# Mutating a nanobody against a Streptomyces ParB N-terminal domain-containing protein

The target, a ParB N-terminal domain-containing protein from Streptomyces (possibly just one domain of it): MTGMPYQGRLSTGLFNDRQIRAKEFNRWDQCHSAFTRGKRREIVDGYKAEITKRGGPKQPIWLDVDDATGHVYIGDGHHRAVALMELGVTEFAFHWRSCAKGGWFTMPPLERETFPFHLLSL

The starting binder, a 115-residue nanobody: QVQLQESGGGLVQAGGSLRLSCAVSGITFSSYSLYWYRQAPGKQRELVAIILINGSTIYADSAKGRFTISRDNTKNTVYLQMDNLKPEDTAVYYCNAQNAIGIYWGQGTQVTVSS

Computed backbone of the complex, before any changes:
Amino acid sequence: MTGMPYQGRLSTGLFNDRQIRAKEFNRWDQCHSAFTRGKRREIVDGYKAEITKRGGPKQPIWLDVDDATGHVYIGDGHHRAVALMELGVTEFAFHWRSCAKGGWFTMPPLERETFPFHLLSL
Amino acid sequence: QVQLQESGGGLVQAGGSLRLSCAVSGITFSSYSLYWYRQAPGKQRELVAIILINGSTIYADSAKGRFTISRDNTKNTVYLQMDNLKPEDTAVYYCNAQNAIGIYWGQGTQVTVSS
Repeated sequence: MTGMPYQGRLSTGLFNDRQIRAKEFNRWDQCHSAFTRGKRREIVDGYKAEITKRGGPKQPIWLDVDDATGHVYIGDGHHRAVALMELGVTEFAFHWRSCAKGGWFTMPPLERETFPFHLLSL
Repeated sequence: QVQLQESGGGLVQAGGSLRLSCAVSGITFSSYSLYWYRQAPGKQRELVAIILINGSTIYADSAKGRFTISRDNTKNTVYLQMDNLKPEDTAVYYCNAQNAIGIYWGQGTQVTVSS
């Protein structure tokens, strides 16, 4: 064991306002709209090129689980998520952490703890 | 071979409407996200609208409320309905298809909006 975080795979279809939510934005439609121009668009296009060339992103997406609500958010990887969705990639690799609302982590490190998949049930 | 053929461009008075179509062959159309870009003379090509594989739509600020992207997977065709057209919408409009496998461009169709 090398102290690496748990890594799982999930469907990109879970990127929606009821399952895996955007943390930087209130809703996914706001996230997509914000990423249509400027520097954010360049970053998305860069990830699309990376994903096409390599068969996937270099780094897994980080998911944050809010301990108080059980809600699941993108903690790091909004541009990668948008790139995956625009390319129609069906699955993504991820790490995760529990956190309080407001961004601090409550259970570091999470190297061996599996993701609480039941939180994504509708 | 992959072909994207735009049609429906032309000359229209300000306030008018046009519907662009892009017929696509040589790919599995339903596995691609579809895009409209435009390029005005002397300007960089800019994104106008996206329709994702799942049918969700995304618009640039310049298009919101006036333009509607749609797709018909049975006809392998993506559309751009453009309403309340303004002279600043004058550009060559390009269809584009993208997924993890490939990115393909149409040849463009001219839209000219007179005042």

The modelled site was largely helical, taking in target His32, Ser33, Thr36, Arg41, Lys48, Glu86 and Leu87. The nanobody met it with all three CDR loops and part of its framework. Residues are numbered sequentially along each chain, not by an antibody scheme.

Nothing was measured in the laboratory: every structure and outcome here was computed. Each trial mutated the best binder found up to that point, called the parent sequence.

## Trial 1: N99H

Following N99H, the complex showed weaker predicted binding. Asn99, in CDR3, had only grazed target Thr52 and Leu87, yet with histidine there the binder could not be placed reliably. The ring may have disturbed the loop, but such light contacts do not explain the loss. The mutation was dropped.

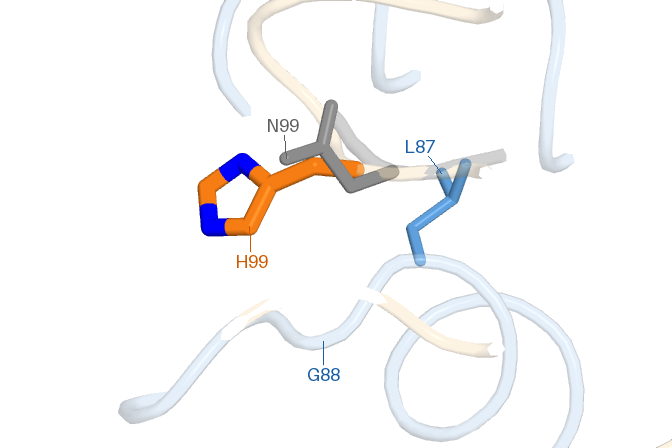
N99H near target Leu87 and Gly88, with the old side chain in gray, the new one in orange and target residues in blue. Here and below, any dashes link polar atoms that lie close in one sampled model; only those that persist from model to model count as bonds in the text.

## Trial 2: L52F/I53V

The L52F/I53V variant was predicted to bind far worse than the parent sequence. In CDR2, Leu52 had packed against target Glu86 and Ile53 had brushed target Gly88; the variant had no dependable binding mode. Phenylalanine might have crowded the glutamate, though the pairing prevented blaming either mutation alone. The parent sequence stayed.

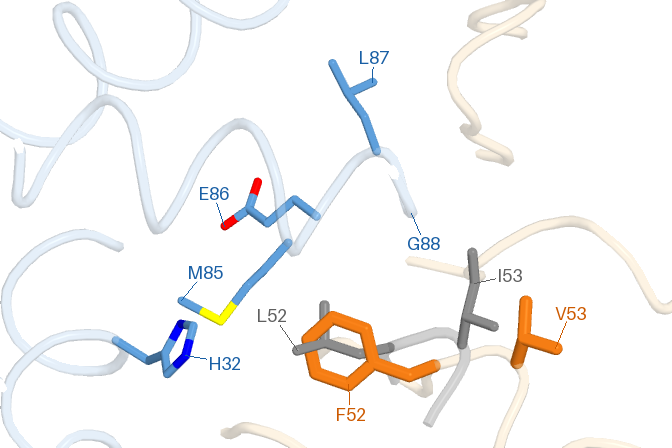
L52F/I53V with target His32, Met85, Glu86, Leu87 and Gly88.

## Trial 3: I53V/Q98A

I53V/Q98A rendered the binder much stickier toward the target in the prediction. Val53 gave up the faint CDR2 contact with target Gly88. In CDR3, Gln98 had hydrogen-bonded to target Lys48, whereas Ala98 lay lightly against Lys48, Glu86 and Leu87.

Elsewhere, binder Tyr35 now packed against target Lys48, and framework Tyr37 gained hydrogen bonds to target Arg41 and Asp45. Shorter side chains may have let this face of the nanobody settle closer, outweighing the lost hydrogen bond. Neither mutation was tested alone, so the credit belonged to the pair. Both were carried forward.

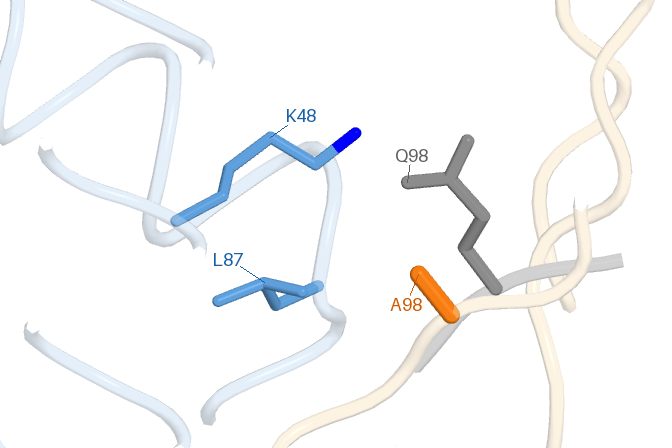
Q98A beside target Lys48 and Leu87.

## Trial 4: I103Q

I103Q raised the predicted affinity. Ile103, in CDR3, had packed against target Lys48 and Thr52, and glutamine kept only the Lys48 contact. Binder Tyr37 and Asn96 gained hydrogen bonds to that lysine. Meanwhile, binder Tyr35 lost its hydrogen bonds to target Lys48 and the Glu86 backbone, and binder Gln44 lost its bond to target Glu42.

A neutral amide plausibly suited this polar neighborhood better than a branched hydrocarbon, although with so much rearrangement no single bond accounted for the gain. I103Q joined the parent sequence.

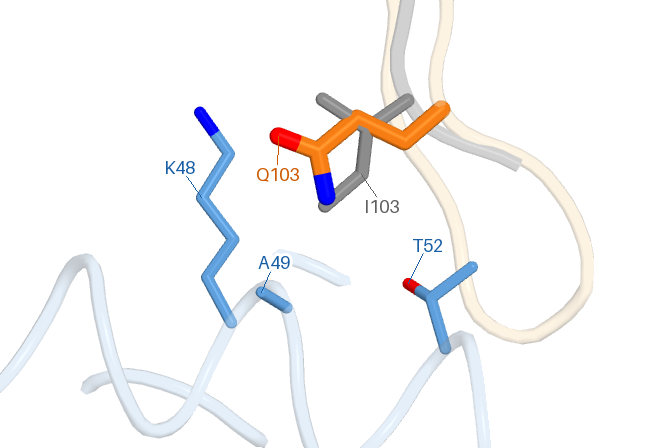
I103Q with target Lys48, Ala49 and Thr52.

## Trial 5: L52Q/G102A

The L52Q/G102A variant was expected to lose much of its affinity. Leu52 in CDR2 had by now only skimmed target Glu86, as Gly102 in CDR3 had target Thr52, and the variant yielded no trustworthy complex. Glycine allows backbone angles that alanine disfavors, so CDR3 may have been strained. However, this was also another failure involving Leu52, and the effects could not be separated. Neither mutation was kept.

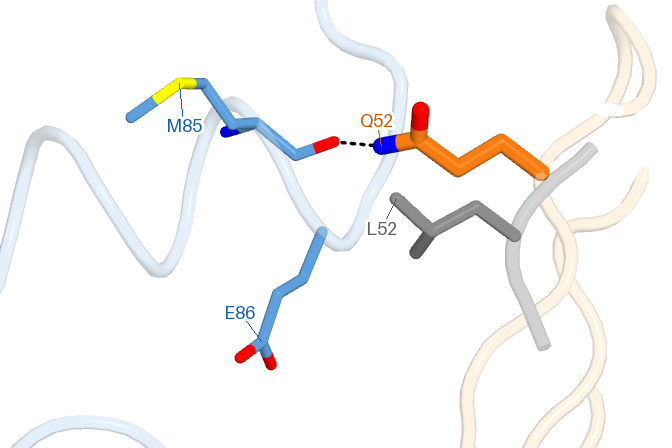
L52Q near target Met85 and Glu86.

## Trial 6: Y35R

For Y35R, the affinity prediction went sharply down. Tyr35, in CDR1, had packed against target Lys48 and Glu86 and hydrogen-bonded to the glutamate. With arginine, the docking became uncertain. Arginine could in principle pair with Glu86, but it removed an aromatic ring and brought positive charge near Lys48, either of which could have been costly. The tyrosine stayed.

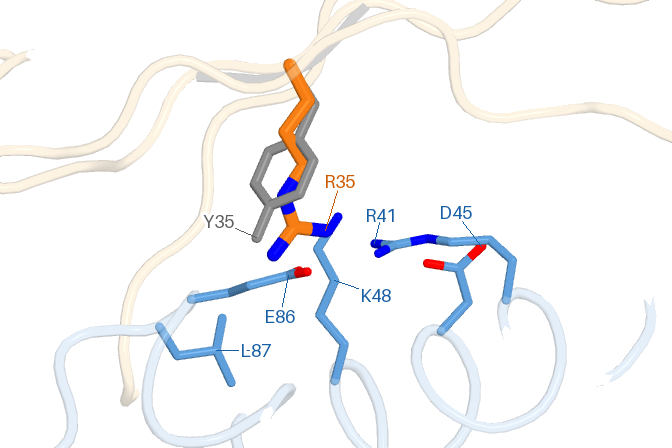
Y35R, laid onto the earlier design's pose, with target Arg41, Asp45, Lys48, Glu86 and Leu87.

## Trial 7: I50G

Following I50G, the complex showed improved predicted binding. Ile50, in CDR2, had packed against target Glu86, while glycine made no lasting contact.

Binder Leu47 gained a backbone-to-backbone hydrogen bond with target Thr36, and binder Glu46 came to rest against target Arg37. Binder Tyr35 traded its earlier hydrogen bond with target Glu86 for one to that residue's backbone, and stopped packing against target Lys48. Binder Ser33 lost its own bond to the Glu86 backbone. Removing a bulky hydrophobic group from beside the glutamate probably let the framework seat more closely. I50G was carried forward.

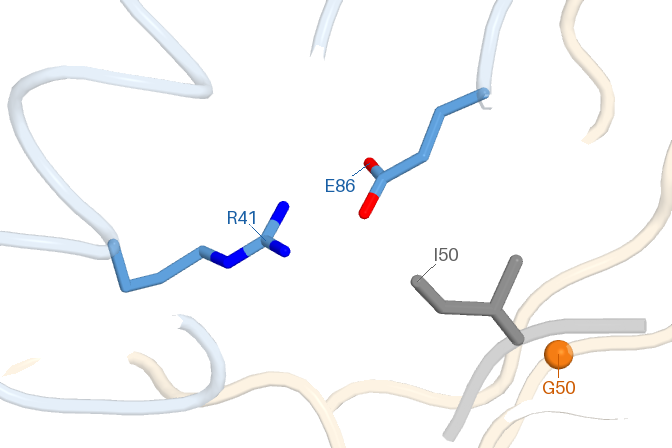
I50G with target Arg41 and Glu86.

## Trial 8: I58T

According to the prediction, the I58T variant bound far worse than the parent sequence. Ile58, in CDR2, had packed against target His32, which threonine scarcely reached. Threonine is also branched but is smaller and polar, so it likely offered the histidine ring too little nonpolar surface. The mutation was discarded.

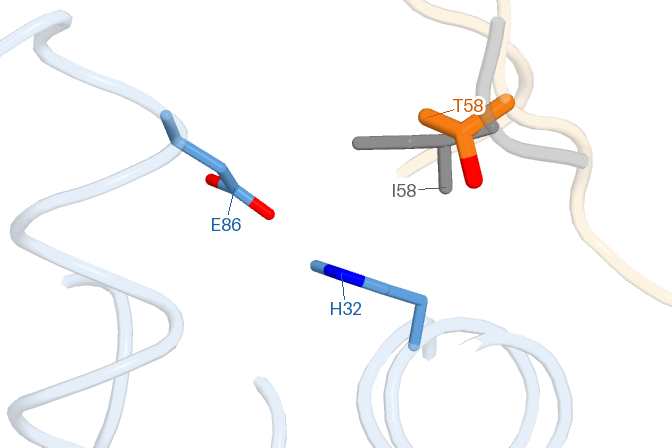
I58T beside target His32 and Glu86.

## Trial 9: N96K

N96K made the modelled binder much less sticky toward the target. Asn96, at the base of CDR3, had been in light contact with target Lys48, and the lysine variant found no convincing position. A longer, positively charged side chain next to a target lysine suggested repulsion or crowding. Asn96 was retained.

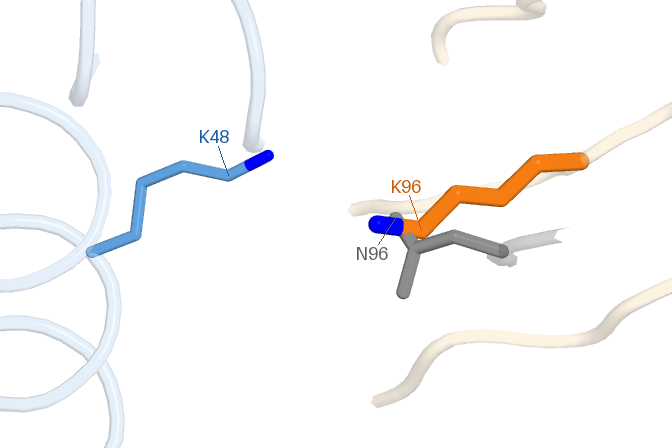
N96K near target Lys48.

## Trial 10: I101L

I101L left the predicted affinity about the same. Isoleucine and leucine at this CDR3 position both merely grazed target Thr52. The exact branching of so peripheral a side chain apparently mattered little, and the parent sequence was unchanged.

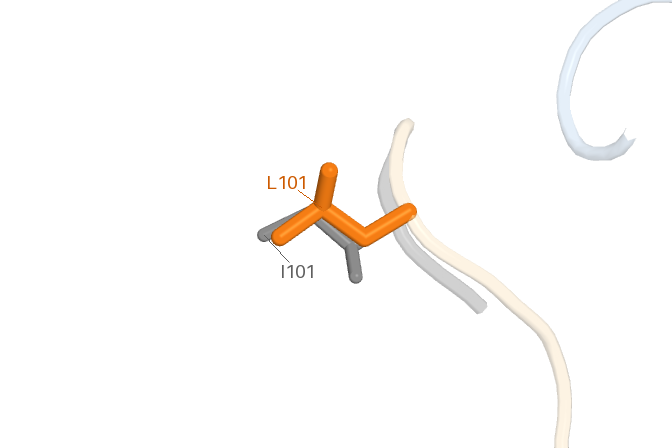
I101L, with no target residue close enough to be drawn.

## Trial 11: A98I/I101V

The A98I/I101V variant was predicted to suffer a large loss of affinity. In CDR3, Ala98 had sat lightly against target Lys48, Glu86 and Leu87, while Ile101 had brushed target Thr52. The variant could not be docked with confidence. Position 98 was the likelier cause, since isoleucine restored bulk where an earlier gain had accompanied its removal, but this trial alone could not establish that. Both mutations were dropped.

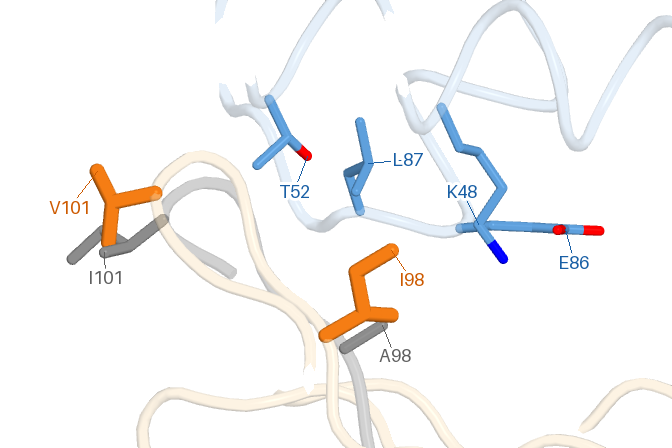
A98I/I101V with target Lys48, Thr52, Glu86 and Leu87.

## Trial 12: S33V

With S33V, computed affinity fell steeply. Binder Ser33, in CDR1, had made only glancing contact with target Glu86; valine touched Glu86, Leu87 and Gly88, all faintly. Further away, the target's own Ser33 lost its hydrogen bond to the binder Tyr59 backbone and gained one to binder Asp61. Binder Tyr37 also gained a bond to target Lys48.

These changes suggested that the branched, nonpolar valine had nudged the nanobody into a poorer fit. The serine was kept.

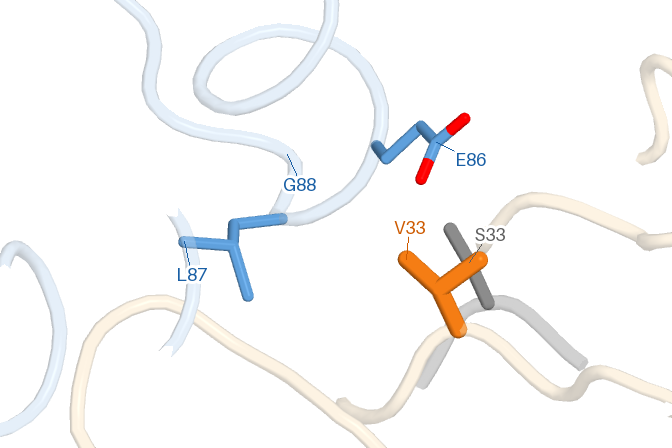
S33V with target Glu86, Leu87 and Gly88.

## Trial 13: Q103E

Following Q103E, the complex showed badly impaired predicted binding. In the current parent sequence, CDR3 Gln103 packed against target Leu87. Glutamate instead formed a salt bridge with target Lys48, which would ordinarily look attractive. The cost of desolvating a charge and leaving Leu87 may have exceeded the return. Of the residues tried here, neutral glutamine fared best, and it stayed.

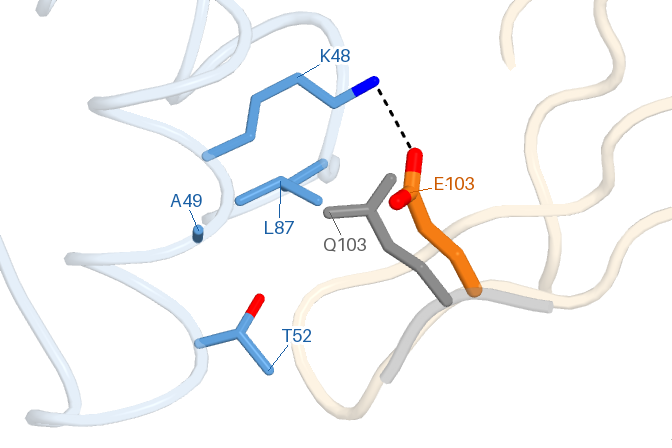
Q103E with target Lys48, Ala49, Thr52 and Leu87.

## Trial 14: I58W

The I58W variant was predicted to bind far worse than the parent sequence. Whereas CDR2 Ile58 had packed against target His32, tryptophan lay against target Thr36. As with S33V, target Ser33 switched from the binder Tyr59 backbone to binder Asp61.

The indole was probably too large for the isoleucine's place. Together with I58T, this pointed to a need for a medium-sized hydrophobic side chain against His32. Ile58 remained.

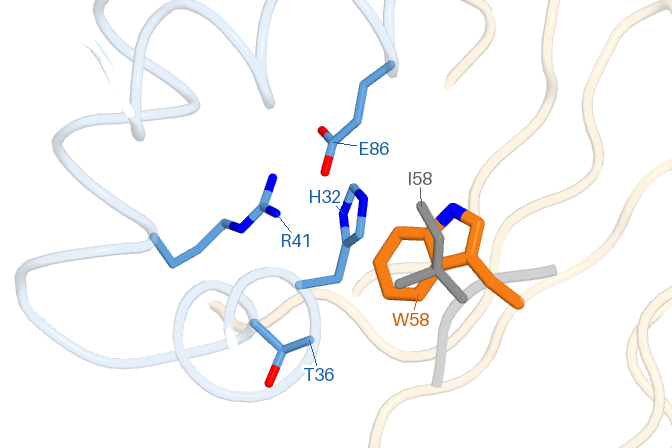
I58W with target His32, Thr36, Arg41 and Glu86.

## Trial 15: Y59F

Y59F rendered the binder no more or less sticky in the prediction. This CDR2 residue hydrogen-bonded to target Ser33 through its backbone, and phenylalanine did the same. The tyrosine hydroxyl therefore seemed dispensable, but removing it offered no advantage and the mutation was not adopted.

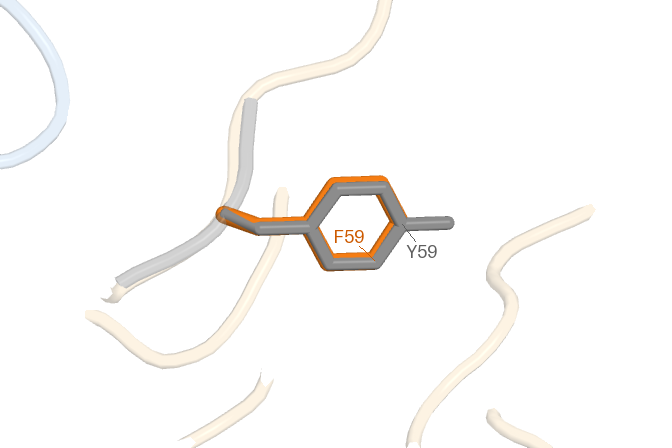
Y59F, with no target residue near enough to be shown.

## Trial 16: Y35V/N99L

Y35V/N99L greatly lowered the predicted affinity. Tyr35 in CDR1 had packed against target Glu86 and hydrogen-bonded to its backbone, while Asn99 in CDR3 had skimmed target Thr52 and Leu87. No reliable complex emerged for the variant. Valine has neither the reach nor the hydroxyl of tyrosine, but other substitutions at each position had already hurt on their own, so either mutation could have been responsible. Neither was kept.

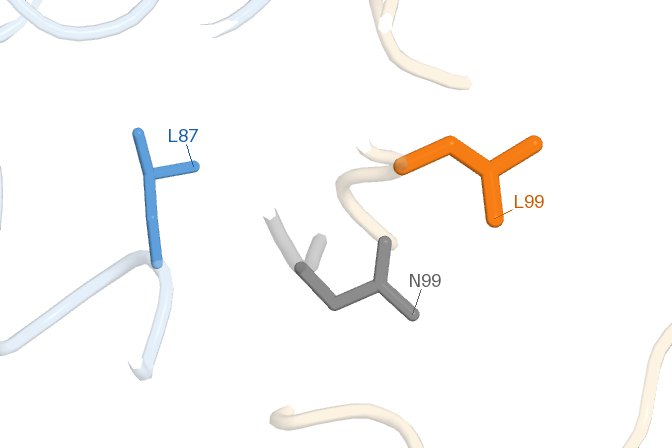
N99L, laid onto the earlier design's pose, beside target Leu87.

## Trial 17: I101V

The I101V variant was expected to keep roughly the affinity of the parent sequence. Valine preserved the marginal CDR3 contact with target Thr52, as leucine had. Since I101V was harmless alone, the loss in trial 11 most likely came from A98I, although an effect of the combination remained possible. Ile101 stayed in place.

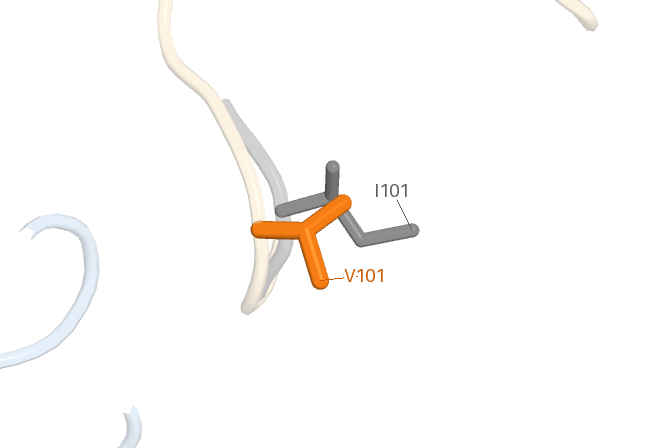
I101V, with no target residue within drawing distance.

## Trial 18: Y59N

For Y59N, the affinity prediction was essentially flat. Even without an aromatic ring, this CDR2 position kept its backbone hydrogen bond to target Ser33, supporting the view that the main chain did the work. The parent sequence was left as it was.

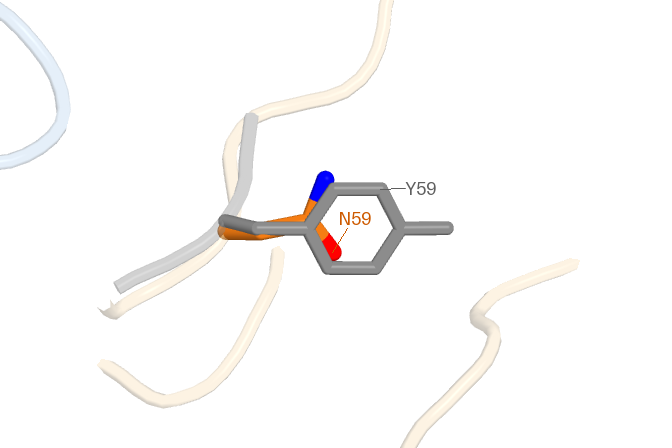
Y59N, with no target residue close enough to appear.

## The final design and what the target wants

The best design came from trial 7, carried I50G/I53V/Q98A/I103Q, and was predicted to bind far better than the starting nanobody, with a confidently modelled interface.

Its sequence: QVQLQESGGGLVQAGGSLRLSCAVSGITFSSYSLYWYRQAPGKQRELVAGILVNGSTIYADSAKGRFTISRDNTKNTVYLQMDNLKPEDTAVYYCNAANAIGQYWGQGTQVTVSS

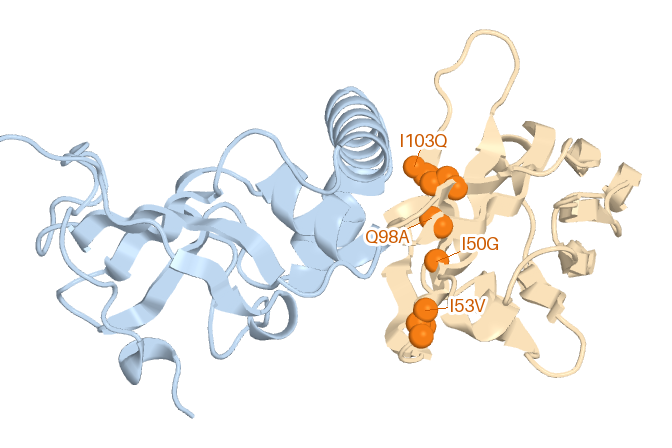
The whole final complex, with the target in pale blue, the binder in pale orange and the side chains that differ from the start as orange spheres.

Much of the final interface came from the framework. Binder Tyr37 hydrogen-bonded to target Arg41 and Asp45, and binder Arg45 formed a salt bridge with that aspartate. Binder Gln44 bonded to the target Gly38 backbone and binder Lys64 to target Ser33, while binder Glu46 packed against target Arg37 and binder Ala60 against target Thr36. Backbone hydrogen bonds joined binder Leu47, Tyr59 and Ala100 to target Thr36, Ser33 and Leu87, respectively. Apart from Tyr59, these positions were never mutated, so their importance rested on the modelled structure alone.

In the binder's loops, the predictions favored tyrosine at 35 against target Glu86, a medium-sized hydrophobe at 58 against target His32, and neutral glutamine at 103 against target Leu87. They also favored leaving room near target Glu86 and Lys48, with glycine at binder position 50, serine at 33 and alanine at 98, the last gained together with Val53. Binder positions 59 and 101 tolerated every substitution tried alone.

The predictions argued against new charges near target Lys48, even one that made a salt bridge, against branched hydrophobes at binder positions 33 and probably 98, and against shrinking or enlarging Ile58. They also favored leaving binder Asn99 alone and, less certainly, Leu52 and Gly102. Overall, the modelled target preferred a binder whose loops left space for its framework and backbone to lie close.